# A minibinder against a TetR family regulator

The target is the transcriptional regulator TetR C-terminal Proteobacteria type domain-containing protein.

Target sequence: MLTRLGKAFVEFLCQPSGISPLRTVMSIAERMPEVGRSFYEAGPMCGITRLGAHLDAQVEARVLKIEDTEVAAAQALDSCQSTMFKPLLFNAGGAPTEERVAYVVGIAVRTFLAAYQRR

Starting minibinder sequence: SPYKEEIKGLIKGIDKLAKKAKNPKDKEELKKAKKALKKLKKMAEKSDDDELFAAVIAYFRFFIFFFDFDLNN

Here is the predicted structure of the unmutated complex.
């Protein structure tokens, strides 16, 4: 589940139709902080909360041991986009290949499970 | 305008999710999101602010992505 989500999330973030609006929200957040806050709370934070609820279920099932599932969810999503999303955001690189996405997401998931998988 | 067509697509995306959703709480949340999207679209049109249109689009793309993934898992 986490690998599928990580791959889908990176592909979603890196779509050209998604990158341009994100640059715009970031550029106006200073002059329109209510818009910036509303975007974060209903977009990224909504995703973190939903993944966190899934992780709560895994902790309850004793598959994972996590002290703070909201932080863990946020870090999982953040780590999946490493080296791929920010270059696109700053127009400093091209879209990542499927192989590159799978590679980076694989590292992120392995790191997550090393930290949180119950023994 | 390209923003209006993209927002139309987002509304259709919410409608598809609402048909997929099985419990009343998910359906209610999607109905609220659709109303919010229509209200934000109207505000952006009134102000003629392309940056506000872009923010609305970014917001609903994230909402639809996470909601769709959650419904499939």
């Amino acid at each position: 589940m986490l690998t599928r989500l990580g791959k889908a999330f990176v592909e979603f973030l890196c779509q050209p139709s998604g990158i341009s609006p994100l640059r715009t929200v970031m550029s106006i957040a200073e002059r329109m902080p209510e818009v910036g806050r509303s975007f974060y709370e209903a977009g990224p934070m909504c995703g973190i909360t939903r993944l966190g609820a899934h992780l709560d279920a895994q902790v309850e099932a004793r598959v994972l041991k996590i002290e703070d599932t909201e932080v863990a969810a946020a870090q999982a999503l953040d780590s999946c986009q490493s080296t791929m999303f920010k270059p696109l955001l700053f127009n400093a690189g091209g879209a990542p290949t499927e192989e590159r996405v799978a590679y980076v997401v694989g590292i992120a998931v392995r790191t997550f499970l090393a930290a949180y998988q119950r023994r | 305008s390209p923003y209006k067509e993209e927002i139309k697509g987002l509304i259709k995306g919410i409608d598809k999710l609402a048909k997929k959703a099985k419990n009343p709480k998910d359906k209610e949340e999607l109905k609220k999101a659709k109303k919010a999207l229509k209200k934000l679209k109207k505000m952006a049109e009134k102000s003629d602010d392309d940056e506000l249109f872009a923010a609305v689009i970014a917001y609903f793309r994230f909402f639809i992505f996470f909601f769709d993934f959650d419904l499939n898992n």

All structures here are computed, and the effects on binding are estimates drawn from them, with no experimental test.

## The aromatic face of binder helix 3

Round 1 applies E51K+Y59M+F66K to the starting design, the first reference, and predicted affinity falls. Neither design can be placed reliably on the target, so contacts cannot explain the result, and the reference stands.

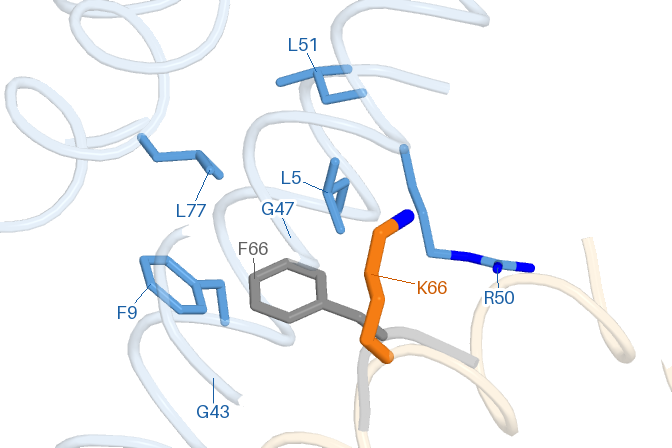
F66K near target F9, G43 and R50, with the old side chain gray, the new one orange and target residues blue. Here and below, any dashes link polar atoms that lie close in one sampled model; the discussion ignores those that don't recur across predictions.

In round 2, A36K+F62W is expected to give a stronger binder and becomes the reference. The complex now has a defined arrangement, with binder W62 against target F9, F12, L13, F39, G43 and P44, while binder K36 only grazes target S38. A broad indole ring suits this hydrophobic pocket and is the likelier contributor, though the substitutions are not tested separately.

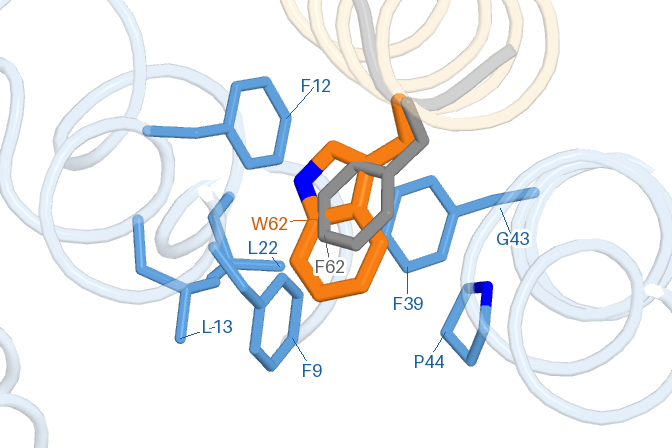
F62W among target F9, F12, L13 and F39.

Round 3 introduces E51R+W62S+F69L. Predicted affinity falls, and the binder's placement becomes uncertain again. Serine probably leaves the tryptophan's pocket empty, while arginine replaces a salt bridge to target R31 with a like charge. The ring that met target M1 and L5 is also removed.

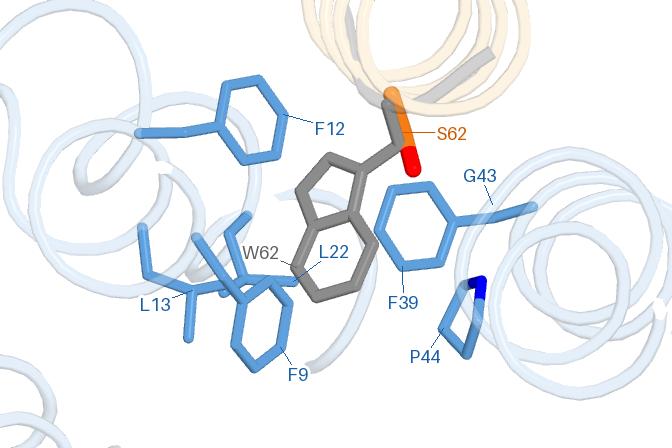
W62S amid target F9, F12, L22 and F39.

With M43K+Y59I+F67M in round 4, predicted affinity rises sharply, and all three are carried forward. Binder K43 forms a salt bridge with target E34, where methionine had no lasting partner. Binder I59 keeps target S38 and F39 but releases A42, and the flexible M67 touches target C46 as well as R50. Binder L71 also gains target M1 and L51. Charge pairing and a better fit may both contribute.

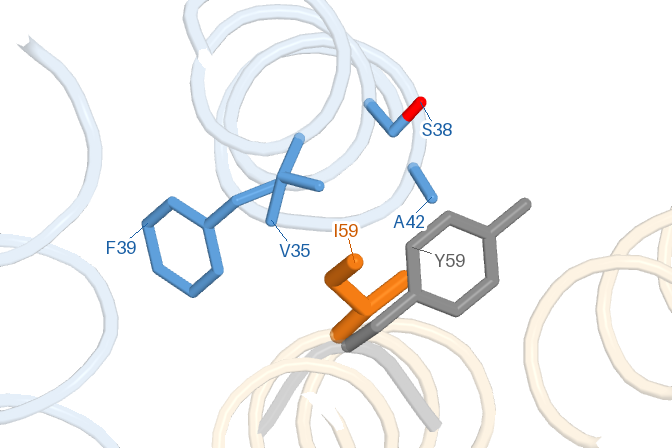
Y59I beside target V35, S38, F39 and A42.

## The flanks of the pocket

Round 5 tests A55M+I59N+F69A, which is expected to be a weaker binder. Methionine meets target V35 instead of V25, and asparagine hydrogen-bonds to target S38 but sets a polar amide against F39. Binder A69 only brushes target L5, where phenylalanine covered R4, L5 and A8. Reduced nonpolar burial may be the cost, along with a net loss of salt bridges elsewhere.

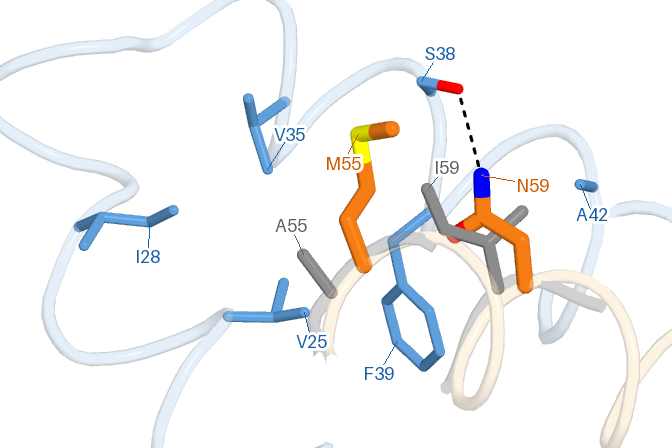
I59N and A55M near target V25, V35, S38 and F39.

E51Q+A58S+F69H follows in round 6, and predicted affinity falls. Glutamine still lies on target T24 and I28 but reduces the salt bridge with R31 to a hydrogen bond. Serine loses target F39, and histidine retains only target L5. Each change plausibly gives up either charge pairing or nonpolar contact.

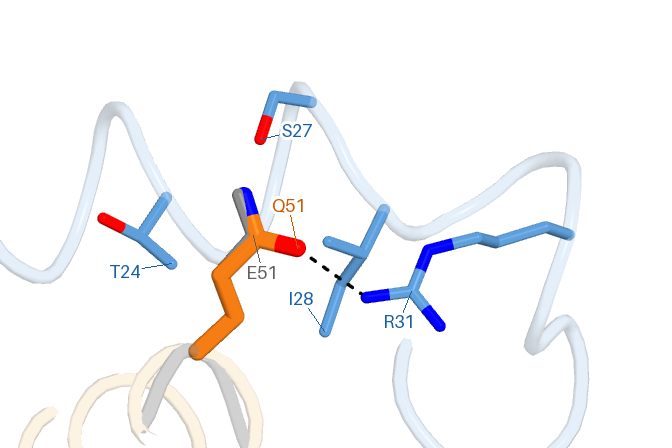
E51Q beside target T24, I28 and R31.

In round 7, E51D+I59V+L71P lowers predicted affinity. Aspartate preserves the glutamate's contacts, valine loses target S38, and proline gives up target R50 and L51 while gaining a backbone hydrogen bond to R4. Indirect losses may matter too: binder D49 no longer pairs with target R31, and binder F69 leaves target A8.

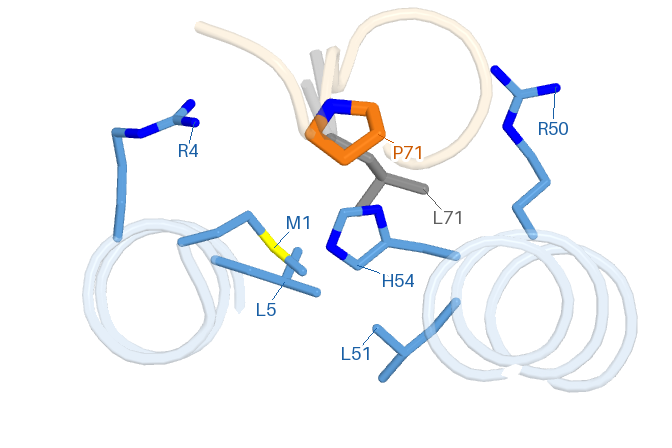
L71P near target M1, R4, L51 and H54.

Round 8 brings A54K+I57V+L71I, and predicted affinity rises, making this the reference. Where alanine touched only target T24, lysine also stretches along P21 and hydrogen-bonds to S20. Binder V57 and I71 lose steady contact with the target, but binder E29 and D70 gain salt bridges to target R50. The new interactions apparently outweigh those lost.

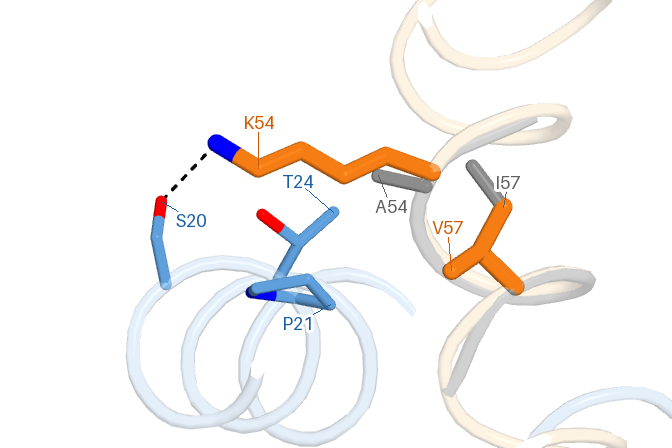
A54K and I57V beside target S20, P21 and T24.

The round 9 variant, R61A+F69L+D70Y, is expected to be a much weaker binder. Alanine cannot make the arginine's hydrogen bond to target Q15, leucine keeps target L5 without R4 or A8, and tyrosine touches target R50 without balancing its charge. Losing polar links and packing together probably explains the large drop.

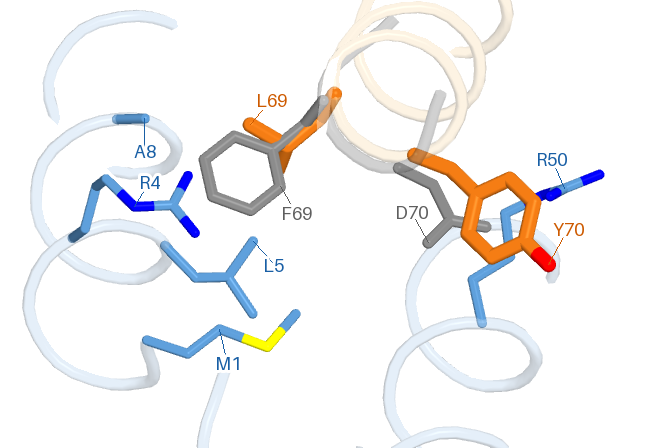
D70Y and F69L near target R4, L5, A8 and R50.

After A58F+R61N in round 10, predicted affinity falls. Phenylalanine reaches beyond target P21 to F12, G18 and L22, but asparagine loses the hydrogen bond to target Q15. Salt bridges from binder K43 and E51 also disappear, although binder K36 pairs with target E41. The added bulk may shift the helix, so more local contact need not help.

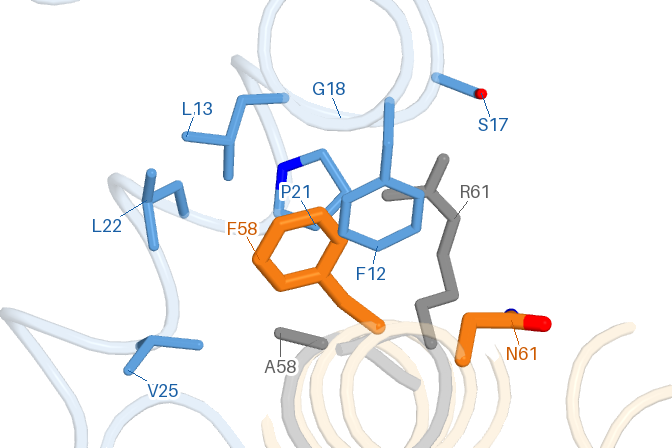
A58F and R61N near target F12, G18, P21 and L22.

## The pocket around target F9, F12 and F39

Round 11 combines I59Y+W62Y, and predicted affinity falls steeply. Binder Y62 touches the same target residues as tryptophan and Y59 adds target A42, yet binder F66 loses target G43 and binder M67 loses target C46. A smaller ring bearing a hydroxyl may suit the nonpolar pocket poorly, though the other tyrosine could share the blame.

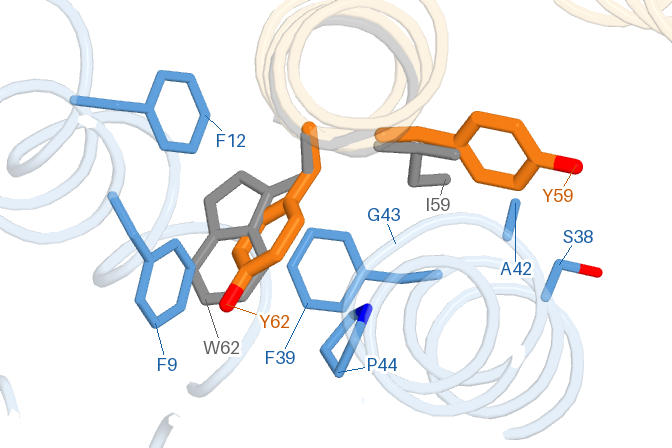
W62Y and I59Y among target F9, F12, S38 and F39.

K54E+I59F+R61Q, in round 12, is expected to make a weaker binder. Glutamate hydrogen-bonds to target T24 as well as S20, phenylalanine adds target A42, and glutamine trades the hydrogen bond to target Q15 for one to the S17 backbone. These contacts offer no clear explanation.

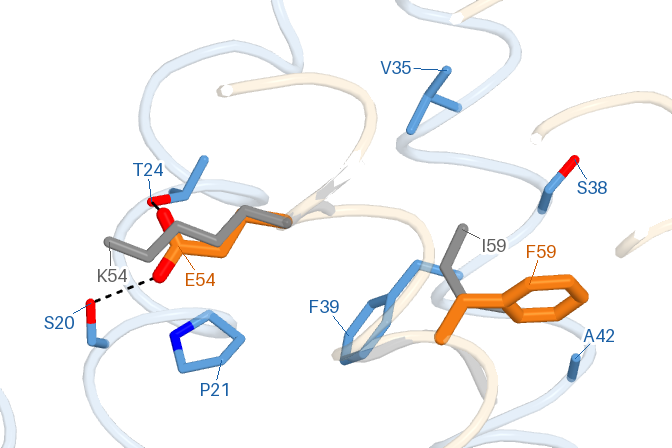
K54E and I59F near target S20, T24, F39 and A42.

Round 13 makes the conservative substitutions D26E+W62F, and predicted affinity falls. Binder E26 keeps the salt bridge to target R50, but binder E29 and D70 lose theirs. Phenylalanine has the same pocket neighbors as tryptophan, though it presumably fills the space less completely. Either effect could be responsible.

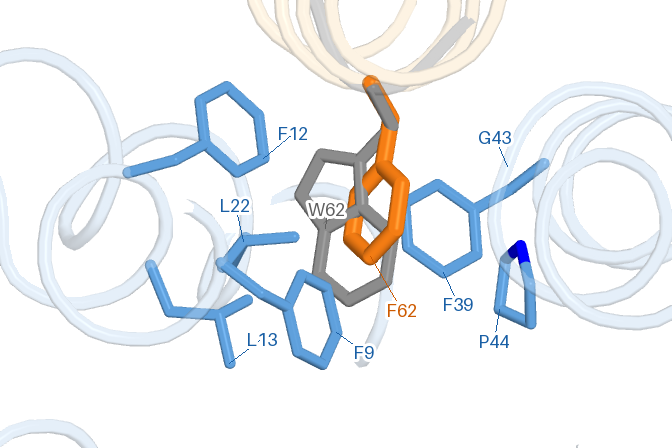
W62F among target F9, F12, L13 and F39.

With D49F+F65M+F66L, the round 14 design is expected to be a far weaker binder. Binder positions 49 and 51 both lose their salt bridges to target R31. Methionine gives up target L5 and A8, and leucine loses target F9 and L77 while gaining C46. The two original rings seem to span nonpolar surface that these aliphatic chains cannot.

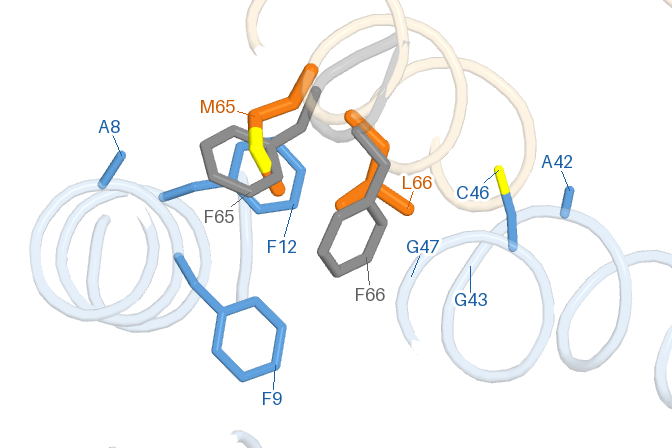
F66L and F65M near target A8, F9, F12 and G47.

In round 15, K54A+W62F+M67F restores three starting residues, and predicted affinity falls sharply. Alanine loses target S20 and P21, binder F62 misses target L22, and binder F67 keeps the methionine's partners. The drop exceeds that of round 13, which also contains W62F, suggesting that binder K54, M67 or both contribute.

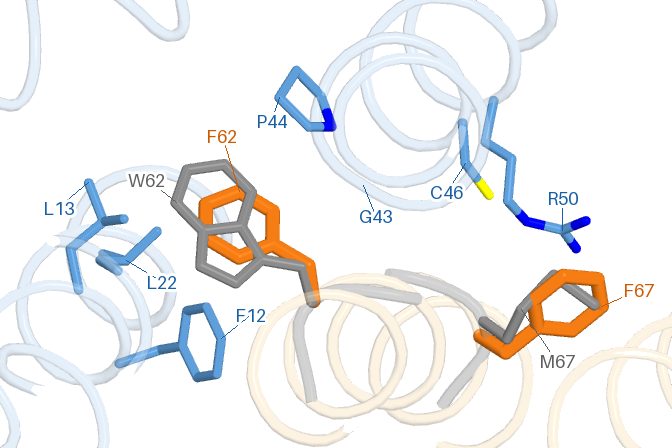
W62F and M67F near target F12, L22, C46 and R50.

## The surface around target V25, M32 and V35

Round 16 introduces E29Y+A55Y+F65Y. Predicted affinity falls a long way, and no dependable arrangement of the complex emerges. In the reference, binder E29 pairs with target R50, A55 sits against target V25, and F65 covers a nonpolar target patch. Tyrosine removes the first site's charge, and may crowd the second and bury a hydroxyl in the third.

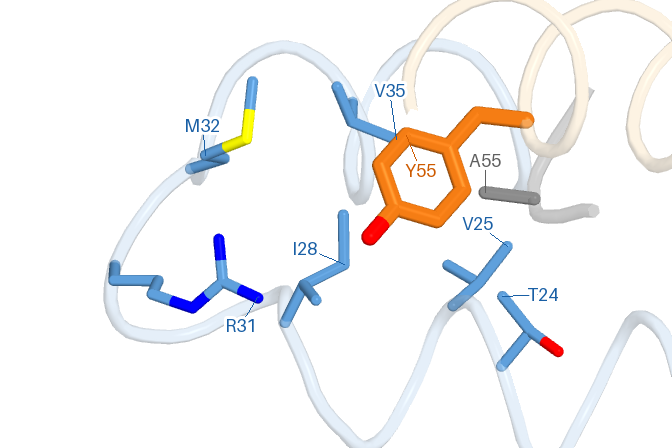
A55Y near target V25, I28, M32 and V35.

For A58G+I59F+F65V in round 17, the expectation is a much weaker binder. Its position on the target is too uncertain to assign contacts. Glycine removes the methyl group that met target P21 and may loosen the helix, while valine is probably too short to replace binder F65. The effect of phenylalanine near target S38 and F39 cannot be separated out.

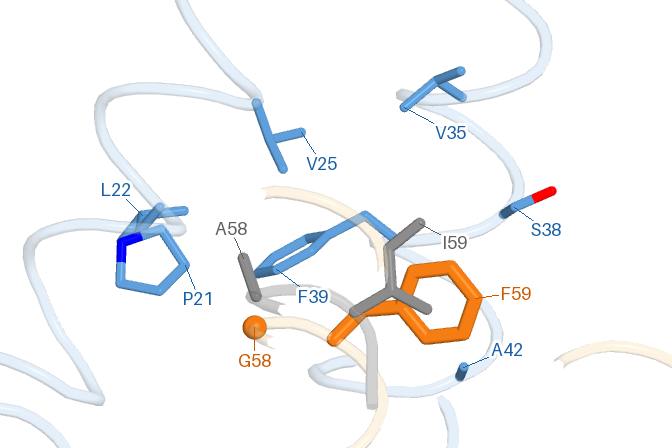
I59F and A58G near target P21, S38 and F39.

Round 18 tests K41V+L52F+F53L, and predicted affinity rises, so all three are kept. Binder F52 retains the leucine's contact with target M32 and extends to V35, while binder A58 regains target F39. Binder positions 41 and 53 make no persistent target contact before or after. Wider hydrophobic coverage is the simplest explanation, although effects within the binder remain possible.

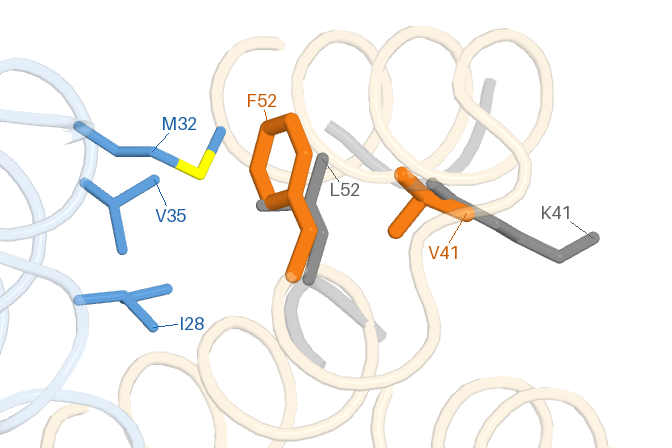
L52F and K41V, shown with target I28, M32 and V35.

## The interface as a whole

The round 18 design is the best overall. It carries the substitutions of rounds 2, 4, 8 and 18, has a confidently modeled interface, and is expected to be a far stronger binder than the starting design.

Final sequence: SPYKEEIKGLIKGIDKLAKKAKNPKDKEELKKAKKKLKKLVKKAEKSDDDEFLKAVVAIFRWFIFFMDFDINN

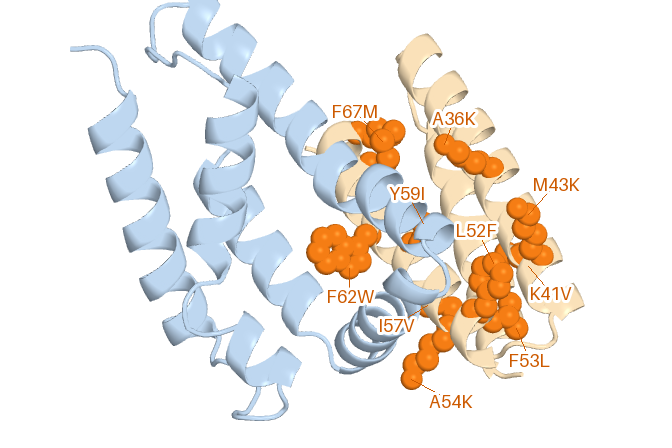
The final complex, with the target pale blue, the binder pale orange and side chains that differ from the start as orange spheres.

The predictions favor a hydrophobic face on binder helix 3, centered on tryptophan at 62 in the pocket lined by target F9, F12, L13 and F39. Around it they favor phenylalanine at binder positions 52, 65, 66 and 69, isoleucine at 59, methionine at 67, and small alanines at 55 and 58.

At the rim, the favored designs match the target's charges: binder D49 and E51 with target R31, binder D26, E29 and D70 with target R50, and binder K43 with target E34. The long side chains of binder K54 and R61 supply hydrogen bonds to target S20 and Q15.

Because the substitutions come in groups, each single preference is an inference. Taken together, the predictions disfavor shrinking the central aromatic residues or making them polar, placing bulk at binder positions 55 and 58, and removing the acids that face the target's arginines.